User: The target is ribosomal RNA small subunit methyltransferase D from Pseudomonadota: MRTKDQGTIRIIGGKWRGRQIKVLPHIGVRPTPSRVRETVFNWLIGHLIDAQCLDLFAGSGALGFEALSRGAKKVTFVDAQTPIVKNLNDTALRLEAHRECEIILSDGLRYLRHLPSNQQPLDIIFLDPPFATDLLSKCLSLLACHPLVSENTLLYIETDKPILPEKLPSGWQLLKQKVAGEVAYHLVQGANP

The starting design is a 63-residue minibinder: DPSRVRVVLVTPDGDVREAPPDVNADDVPDDEGILAFVWNGNVDASILTDEQREKVREFLAEQ

Predicted structure:
Amino acid sequence: MRTKDQGTIRIIGGKWRGRQIKVLPHIGVRPTPSRVRETVFNWLIGHLIDAQCLDLFAGSGALGFEALSRGAKKVTFVDAQTPIVKNLNDTALRLEAHRECEIILSDGLRYLRHLPSNQQPLDIIFLDPPFATDLLSKCLSLLACHPLVSENTLLYIETDKPILPEKLPSGWQLLKQKVAGEVAYHLVQGANP
Amino acid sequence: DPSRVRVVLVTPDGDVREAPPDVNADDVPDDEGILAFVWNGNVDASILTDEQREKVREFLAEQ
């Protein structure tokens, strides 16, 4: 049964609790461990109903689909790889969730640079870029002045090393930080540009 | 077919072309255009301008 291999993860809570999401093998996608996702969504209690969300390095979509399962209104999934974007689309089809999903084939930095200037701030942004790259620091620099971020925006950030609060953009506030194995994960509050 | 997806390239000049089905975003230089993922005729992608969406719709209607 395909659900027993490393190729799937389970939605933890909400309307799709127990549903499985396919994870493509062998393309460098590292899904957030189940216990990390459980902690993250406990941190997000009270913030998910009707939320507008962005999963900027979506991968399997584990974070974005969990947010939808728990009552988010819409998630935009961004990933640079066509097989990943196709898998996100297949998952959205299986969950009958296309009305709540926007799926974009783009590099995350290019996505942020190309958005029209008349954007409304988001409620939640998930930032889980590939480790061993400078993508996160570049994304934070773009987001520091970006119309998608306000003082009401929460950012979830995964890294291989804990973020020092002084490395965050000015006015952003580190609310939660934990380490599990080789992953550090954070909840951060944005600021008005 | 609701599982049917297409990837198109929207050039800065407003041309629209079918992209290879296995193209990645990193394969397309910034100055060549924007890739748009089209599912079931849906072209309301937020990364495109209204003008670009209309060009994509025209391209799809000719197919």

Where does it sit?

Model: It covers the target's Glu102 to Leu105 strand, the helices carrying Thr82 to Leu93 and Arg110 to His114, and nearby loops. All structures and changes in binding here are computed predictions, not laboratory measurements.

User: What does p.Ala45Asn do in the first round?

Model: The binder's Ala45, in a loop, only grazes target Glu102. With this substitution the modelled interaction gets much stronger, and the design becomes the running best. Asn45 lightly touches target Glu102 and Ile104, too small a difference to explain the gain.

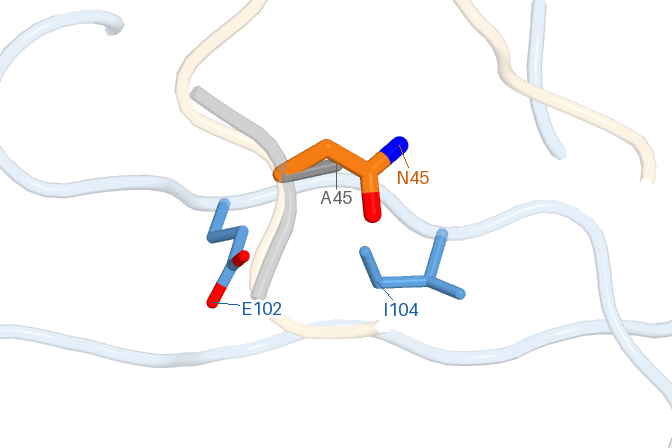
The p.Ala45Asn site with target Glu102 and Ile104, showing the old side chain in gray, the new in orange and target residues in blue. Only one of the repeated predictions is pictured each time, with dashes for its possible hydrogen bonds; the text follows the consensus of the predictions, so the two can differ.

User: And p.Phe37Met on top of that?

Model: Phe37, on the binder's third strand, rests against target Val85, Lys86, Asn89 and Ile103. The modelled interaction gets weaker, so phenylalanine stays. Met37 keeps these contacts except Lys86, and its flexible chain may fill the space less well than the ring while adding no hydrogen bond.

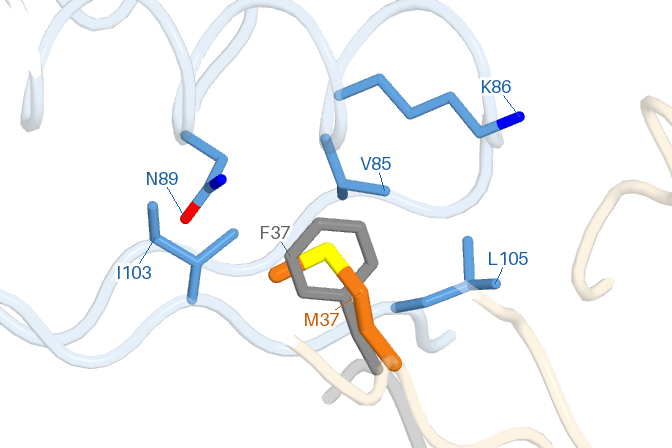
The p.Phe37Met site with target Val85, Lys86, Asn89 and Ile103.

User: What about p.Asn45Gln?

Model: The binder's Asn45 brushes target Glu102 and Ile104. Lengthening it leaves the modelled interaction about the same, and asparagine is retained. Gln45 lies against target Ile104 and hydrogen-bonds to the Ile103 backbone, yet either amide seems to serve.

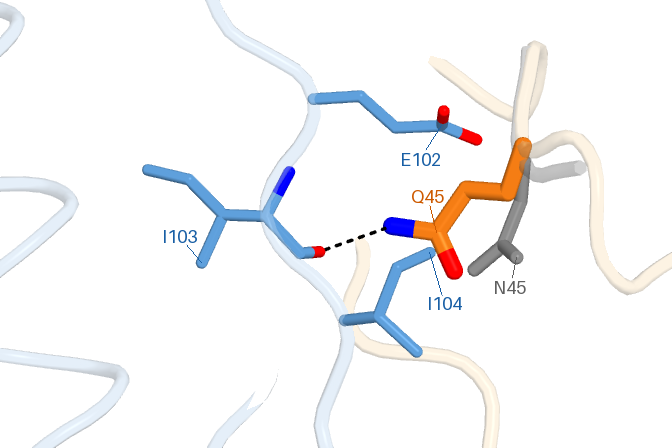
The p.Asn45Gln site with target Glu102, Ile103 and Ile104.

User: How does p.Val7Phe/p.Asp26Arg/p.Ser46Tyr fare?

Model: Val7, on the binder's first strand, touches target Leu105. In the binder's loops, Asp26 sits near the similarly charged target Asp107, and Ser46 hydrogen-bonds to target Glu102 and Tyr111. Together the substitutions weaken the modelled interaction, and none is kept.

Phe7 adds contact with target Thr82 and Val85, and Arg26 forms a salt bridge to Asp107. Tyr46 leans on target Tyr111 and Leu115 but loses the serine's hydrogen bonds. That loss may outweigh the gains, though the effects cannot be separated.

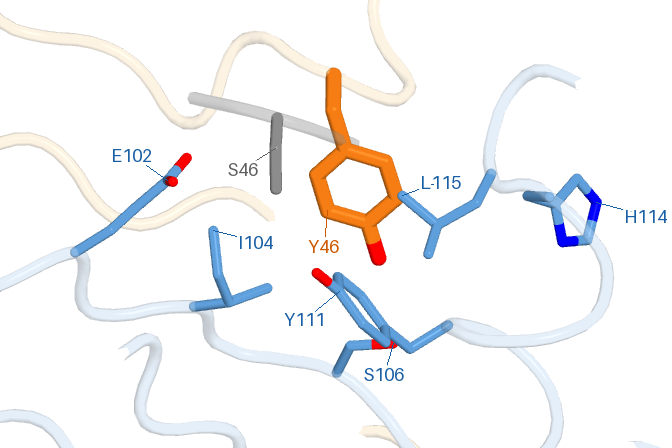
The p.Ser46Tyr site with target Glu102, Tyr111 and Leu115.

User: What happens with p.Ala25Met?

Model: The binder's loop residue Ala25 nestles against target Ala80 and Ser106, its backbone hydrogen-bonded to Ala80 and Arg110. The modelled interaction becomes much weaker, so alanine stays. Met25 reaches target Leu105 and lies against Arg110, but the bond to Arg110 goes, and binder Asn24 loses its hold on target Gln81 and Thr82. The extra bulk probably displaces a closely fitted loop.

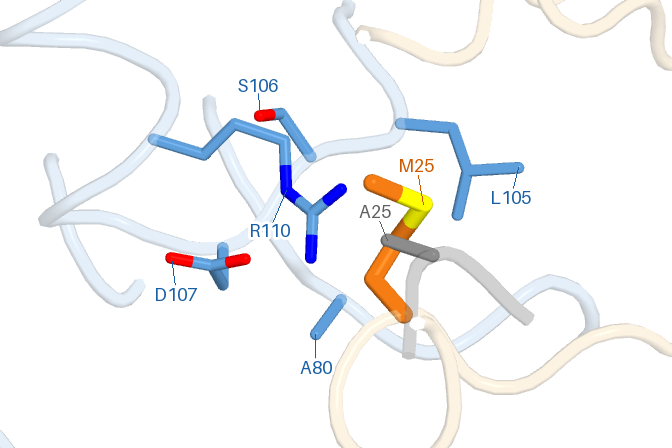
The p.Ala25Met site with target Ala80, Leu105, Ser106 and Arg110.

User: And p.Ala25Trp/p.Val28Ala/p.Asp44Trp?

Model: All are in binder loops. Ala25 sits against target Ala80 and Ser106, the Val28 backbone bonds to target Arg110, and Asp44 skims target Glu102. Here the modelled interaction gets far weaker, and the set is dropped. The binder cannot be placed reliably, so its new contacts are unknown. Crowding at position 25 would fit the methionine result, but the other substitutions may contribute.

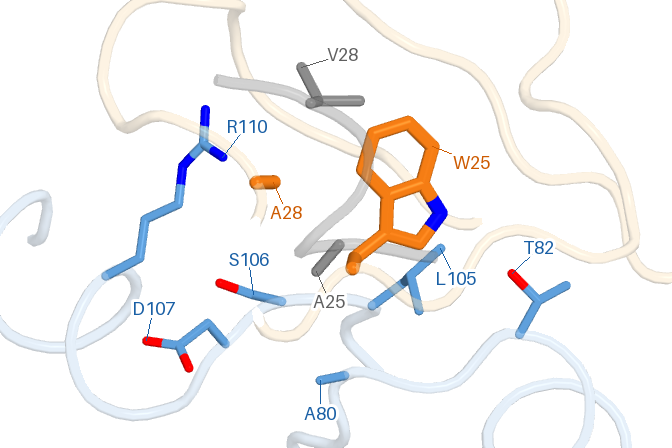
The p.Ala25Trp/p.Val28Ala sites with target Ala80, Ser106 and Arg110.

User: What does p.Ile34Ala do?

Model: Ile34, on the binder's third strand, has only glancing contact with target His114. Trimming it makes the modelled interaction weaker, so isoleucine remains. Ala34 just reaches target Arg110, and binder Trp39 comes off target Leu93. Isoleucine may help position the strand, an indirect role.

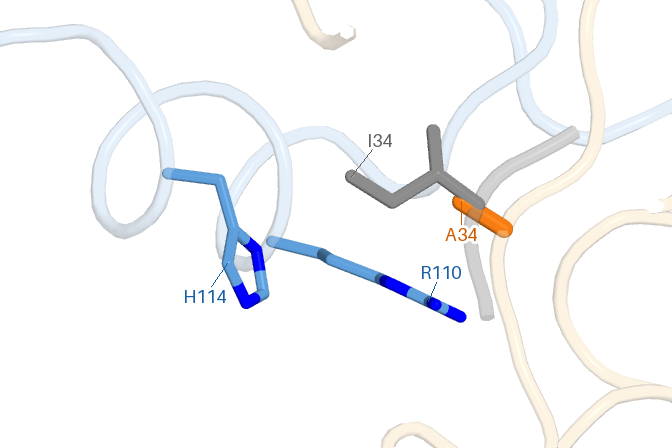
The p.Ile34Ala site with target Arg110 and His114.

User: How about p.Leu35Ser/p.Asn45Phe/p.Leu48Ile?

Model: Leu35, on the same binder strand, rests on target Leu105. In the binder's loop, Asn45 brushes target Glu102 and Ile104, and Leu48 grazes target Pro116. The result is a much weaker modelled interaction, and the running best stands.

Phe45 settles against Glu102 and Ile104, but neither Ser35 nor Ile48 touches the target consistently. Losing the hydrophobic contact with Leu105 is a plausible cause, though this round does not isolate it.

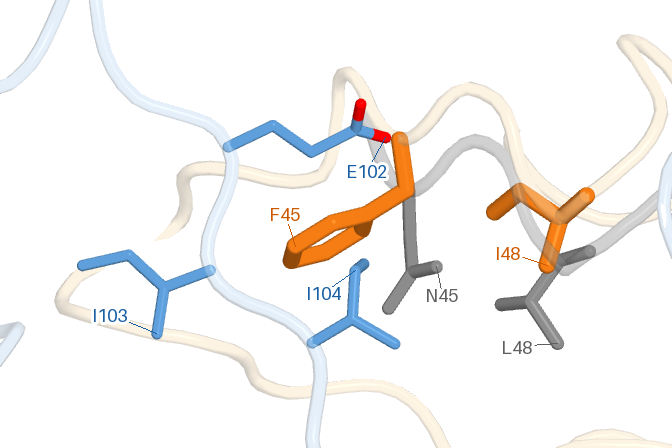
The p.Asn45Phe/p.Leu48Ile sites with target Glu102, Ile103 and Ile104.

User: What comes of p.Asn24Tyr?

Model: The binder's loop residue Asn24 touches target Gln81 and hydrogen-bonds to the Thr82 backbone. The modelled interaction weakens sharply, so asparagine is kept. Tyr24 still meets Gln81 but lacks the hydrogen bond. A short amide probably suits the backbone at the start of this target helix in a way a long aromatic side chain cannot.

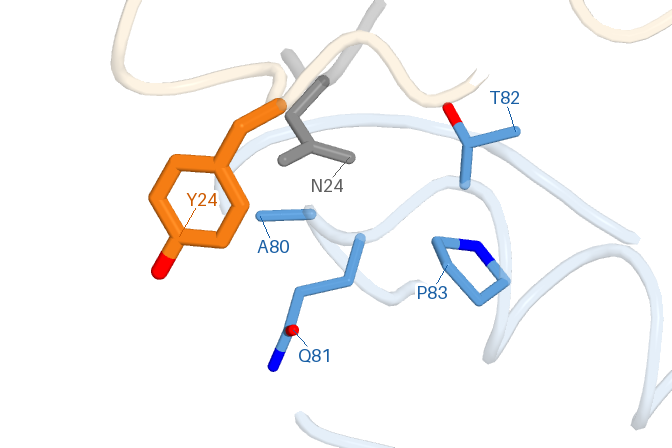
The p.Asn24Tyr site with target Gln81 and Thr82.

User: And p.Val5Ser/p.Asp30Glu/p.Ile47Leu?

Model: Val5, on the binder's first strand, skims target Lys86 and Asn89. In the binder's loops, Asp30 forms a salt bridge with target Arg110, and Ile47 lies on target Tyr111 and His114. The modelled interaction gets stronger, and all three enter the running best.

Ser5 only grazes Lys86. Glu30 rests against Arg110, forms a salt bridge with target Arg113 and hydrogen-bonds to His114, while Leu47 adds target Ile104 and Leu115. The longer acid and the broader hydrophobic contact may both help, but neither can be credited alone.

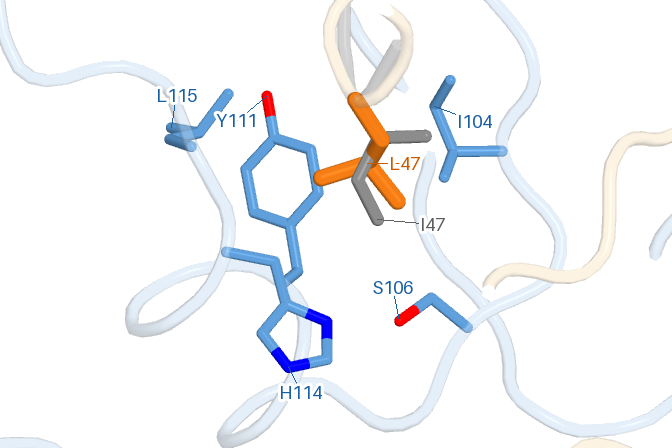
The p.Ile47Leu site with target Ile104, Tyr111, His114 and Leu115.

User: What does p.Asp26Ser change?

Model: The binder's Asp26 places its negative charge near target Asp107. The modelled interaction is essentially unchanged, and aspartate stays. Ser26 removes that pairing and brushes target Arg110, while binder Asn24 loses its bond to target Thr82. Either the repulsion matters little or the effects cancel.

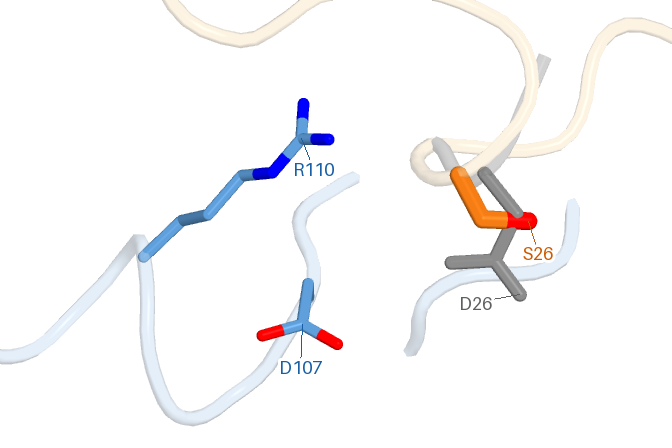
The p.Asp26Ser site with target Asp107 and Arg110.

User: How does p.Phe37Asn fare?

Model: In the running best, binder Phe37 contacts target Val85, Lys86 and Asn89. The modelled interaction holds about level, so the substitution is not adopted. Asn37 touches Val85 and hydrogen-bonds to Asn89 and the target's Ile103 backbone, while binder Trp39 gains target Ala92 and Cys101. These contacts may compensate for the missing ring.

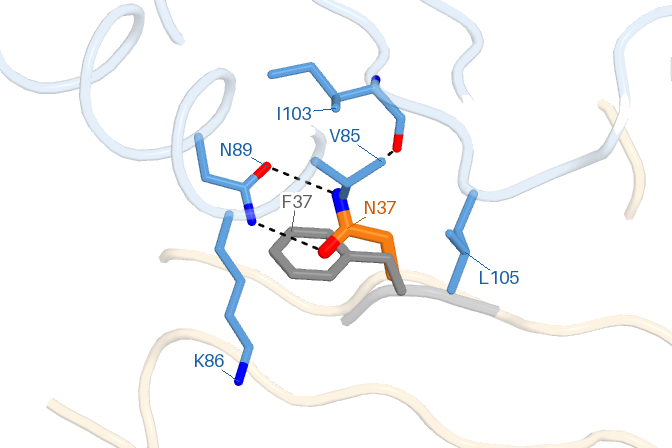
The p.Phe37Asn site with target Val85, Lys86, Asn89 and Ile103.

User: What about p.Val23Ile/p.Glu30Leu/p.Leu47Glu?

Model: The binder's loop residue Val23 bonds through its backbone to target Thr82. Binder Glu30 engages target Arg110, Arg113 and His114, and binder Leu47 sits among target Ile104, Tyr111, His114 and Leu115. This combination makes the modelled interaction far weaker and is discarded.

Ile23 keeps the backbone bond, but Leu30 loses the salt bridge and hydrogen bond. Glu47 bonds to target Ser106 and His114, yet brings a charge into a largely hydrophobic patch. Either of these two changes could account for the decline.

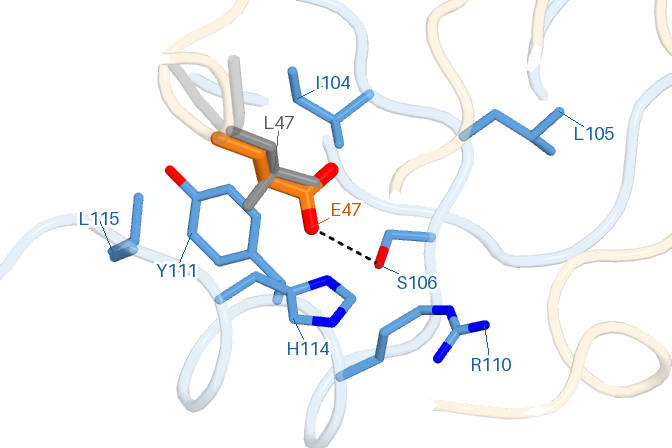
The p.Leu47Glu site with target Ile104, Ser106, Tyr111 and His114.

User: And p.Glu30Lys by itself?

Model: The binder's Glu30 pairs with target Arg113, bonds to His114 and touches Arg110. Reversing its charge weakens the modelled interaction, so glutamate stays. Lys30 gives up those contacts and puts a positive charge beside Arg113, and binder Asn24 slips from target Gln81 and Thr82. This basic stretch of the target appears to prefer an acid.

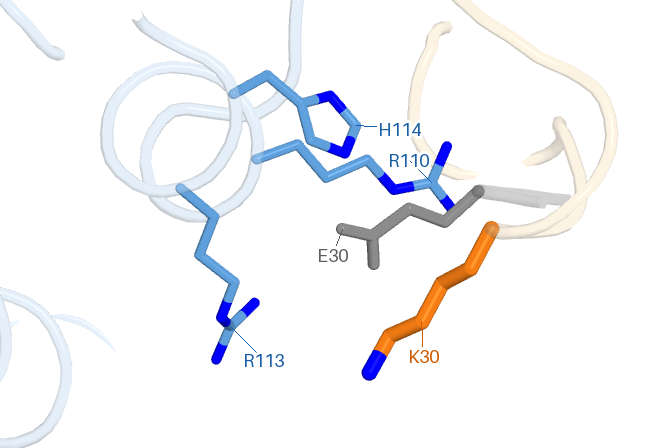
The p.Glu30Lys site with target Arg110, Arg113 and His114.

User: What happens with p.Phe37Arg?

Model: The ring of binder Phe37 still lies on target Val85, Lys86 and Asn89. With arginine the modelled interaction gets stronger, giving a new running best. Arg37 touches and hydrogen-bonds to target Thr82, despite the nearby positive charge of Lys86. Binder Pro2 gains target Asn89 and Leu93, and binder Trp39 trades Leu93 for Val85, although binder Val7 and Asn45 lose some packing. Given the methionine and asparagine results, length combined with hydrogen bonding may be what helps.

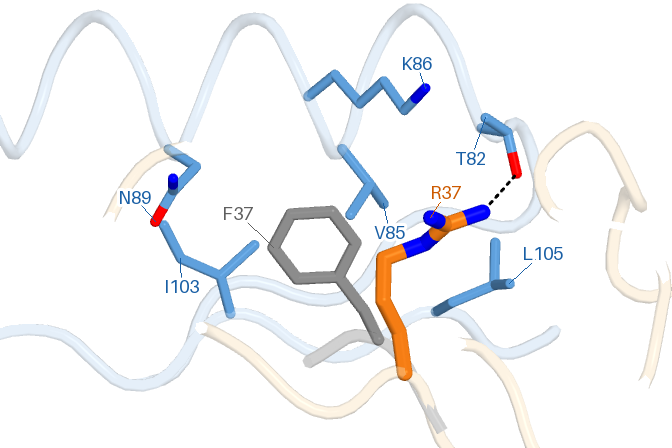
The p.Phe37Arg site with target Thr82, Val85, Lys86 and Asn89.

User: What does p.Asp22Thr do?

Model: The binder's loop residue Asp22 makes only faint contact with target Thr82. The modelled interaction turns much weaker, and aspartate is retained. Thr22 touches Thr82 just as faintly, so local contacts do not explain the drop. Elsewhere, binder Pro2, Glu30 and Arg37 lose their hydrogen bonds to target Asn89, His114 and Thr82, respectively, suggesting a shift in how the binder sits.

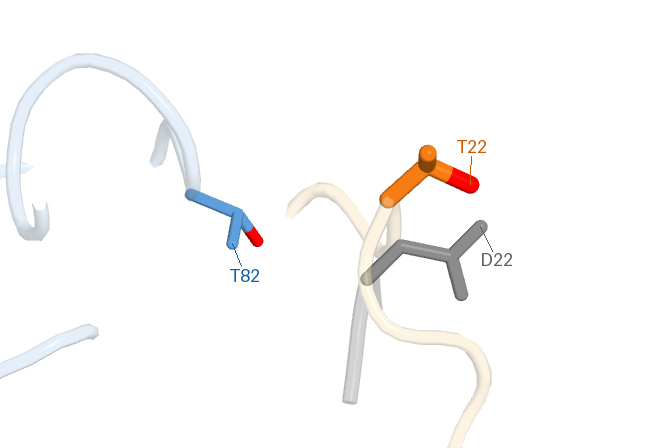
The p.Asp22Thr site with target Thr82.

User: Which design is best overall?

Model: It carries p.Val5Ser/p.Asp30Glu/p.Phe37Arg/p.Ala45Asn/p.Ile47Leu. Its interface is confidently predicted, and its modelled interaction is much stronger than the starting design's. Its sequence is: DPSRSRVVLVTPDGDVREAPPDVNADDVPEDEGILARVWNGNVDNSLLTDEQREKVREFLAEQ

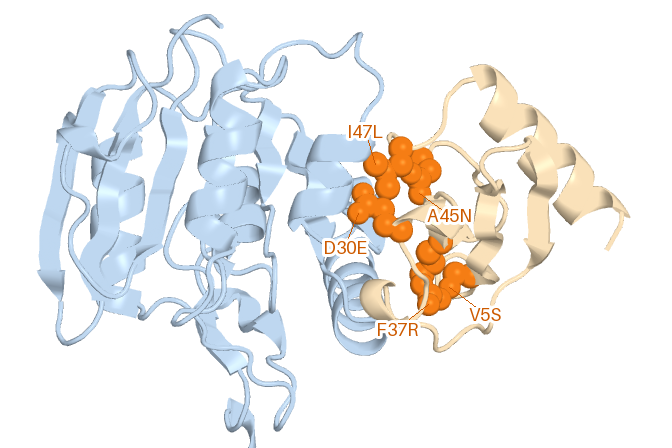
The final complex, with the target pale blue, the binder pale orange and side chains that differ from the start as orange spheres.

User: What does this target want from a binder?

Model: The predictions favor a closely fitted binder loop, with aspartate at 22, asparagine at 24 and a small alanine at 25, and backbone bonds from positions 23, 25 and 28 to target Thr82, Ala80 and Arg110. They also favor an acid at binder position 30, facing target Arg113 and His114, an amide at 45, and arginine at 37 reaching target Thr82. Isoleucine is preferred to alanine at 34.

Support for the binder's Leu47 in the hydrophobic patch around target Tyr111, its Leu35, and its Ser46 bonding to target Glu102 comes only from combined substitutions. Binder Trp39 lies along the target's Val85 to Asn89 stretch but is never varied.

The predictions argue against bulk at binder positions 24 and 25, a positive charge at 30, methionine at 37 and possibly a charge at 47. They also caution against treating light contacts as unimportant, since single substitutions at 22 and 45 greatly change the modelled interaction.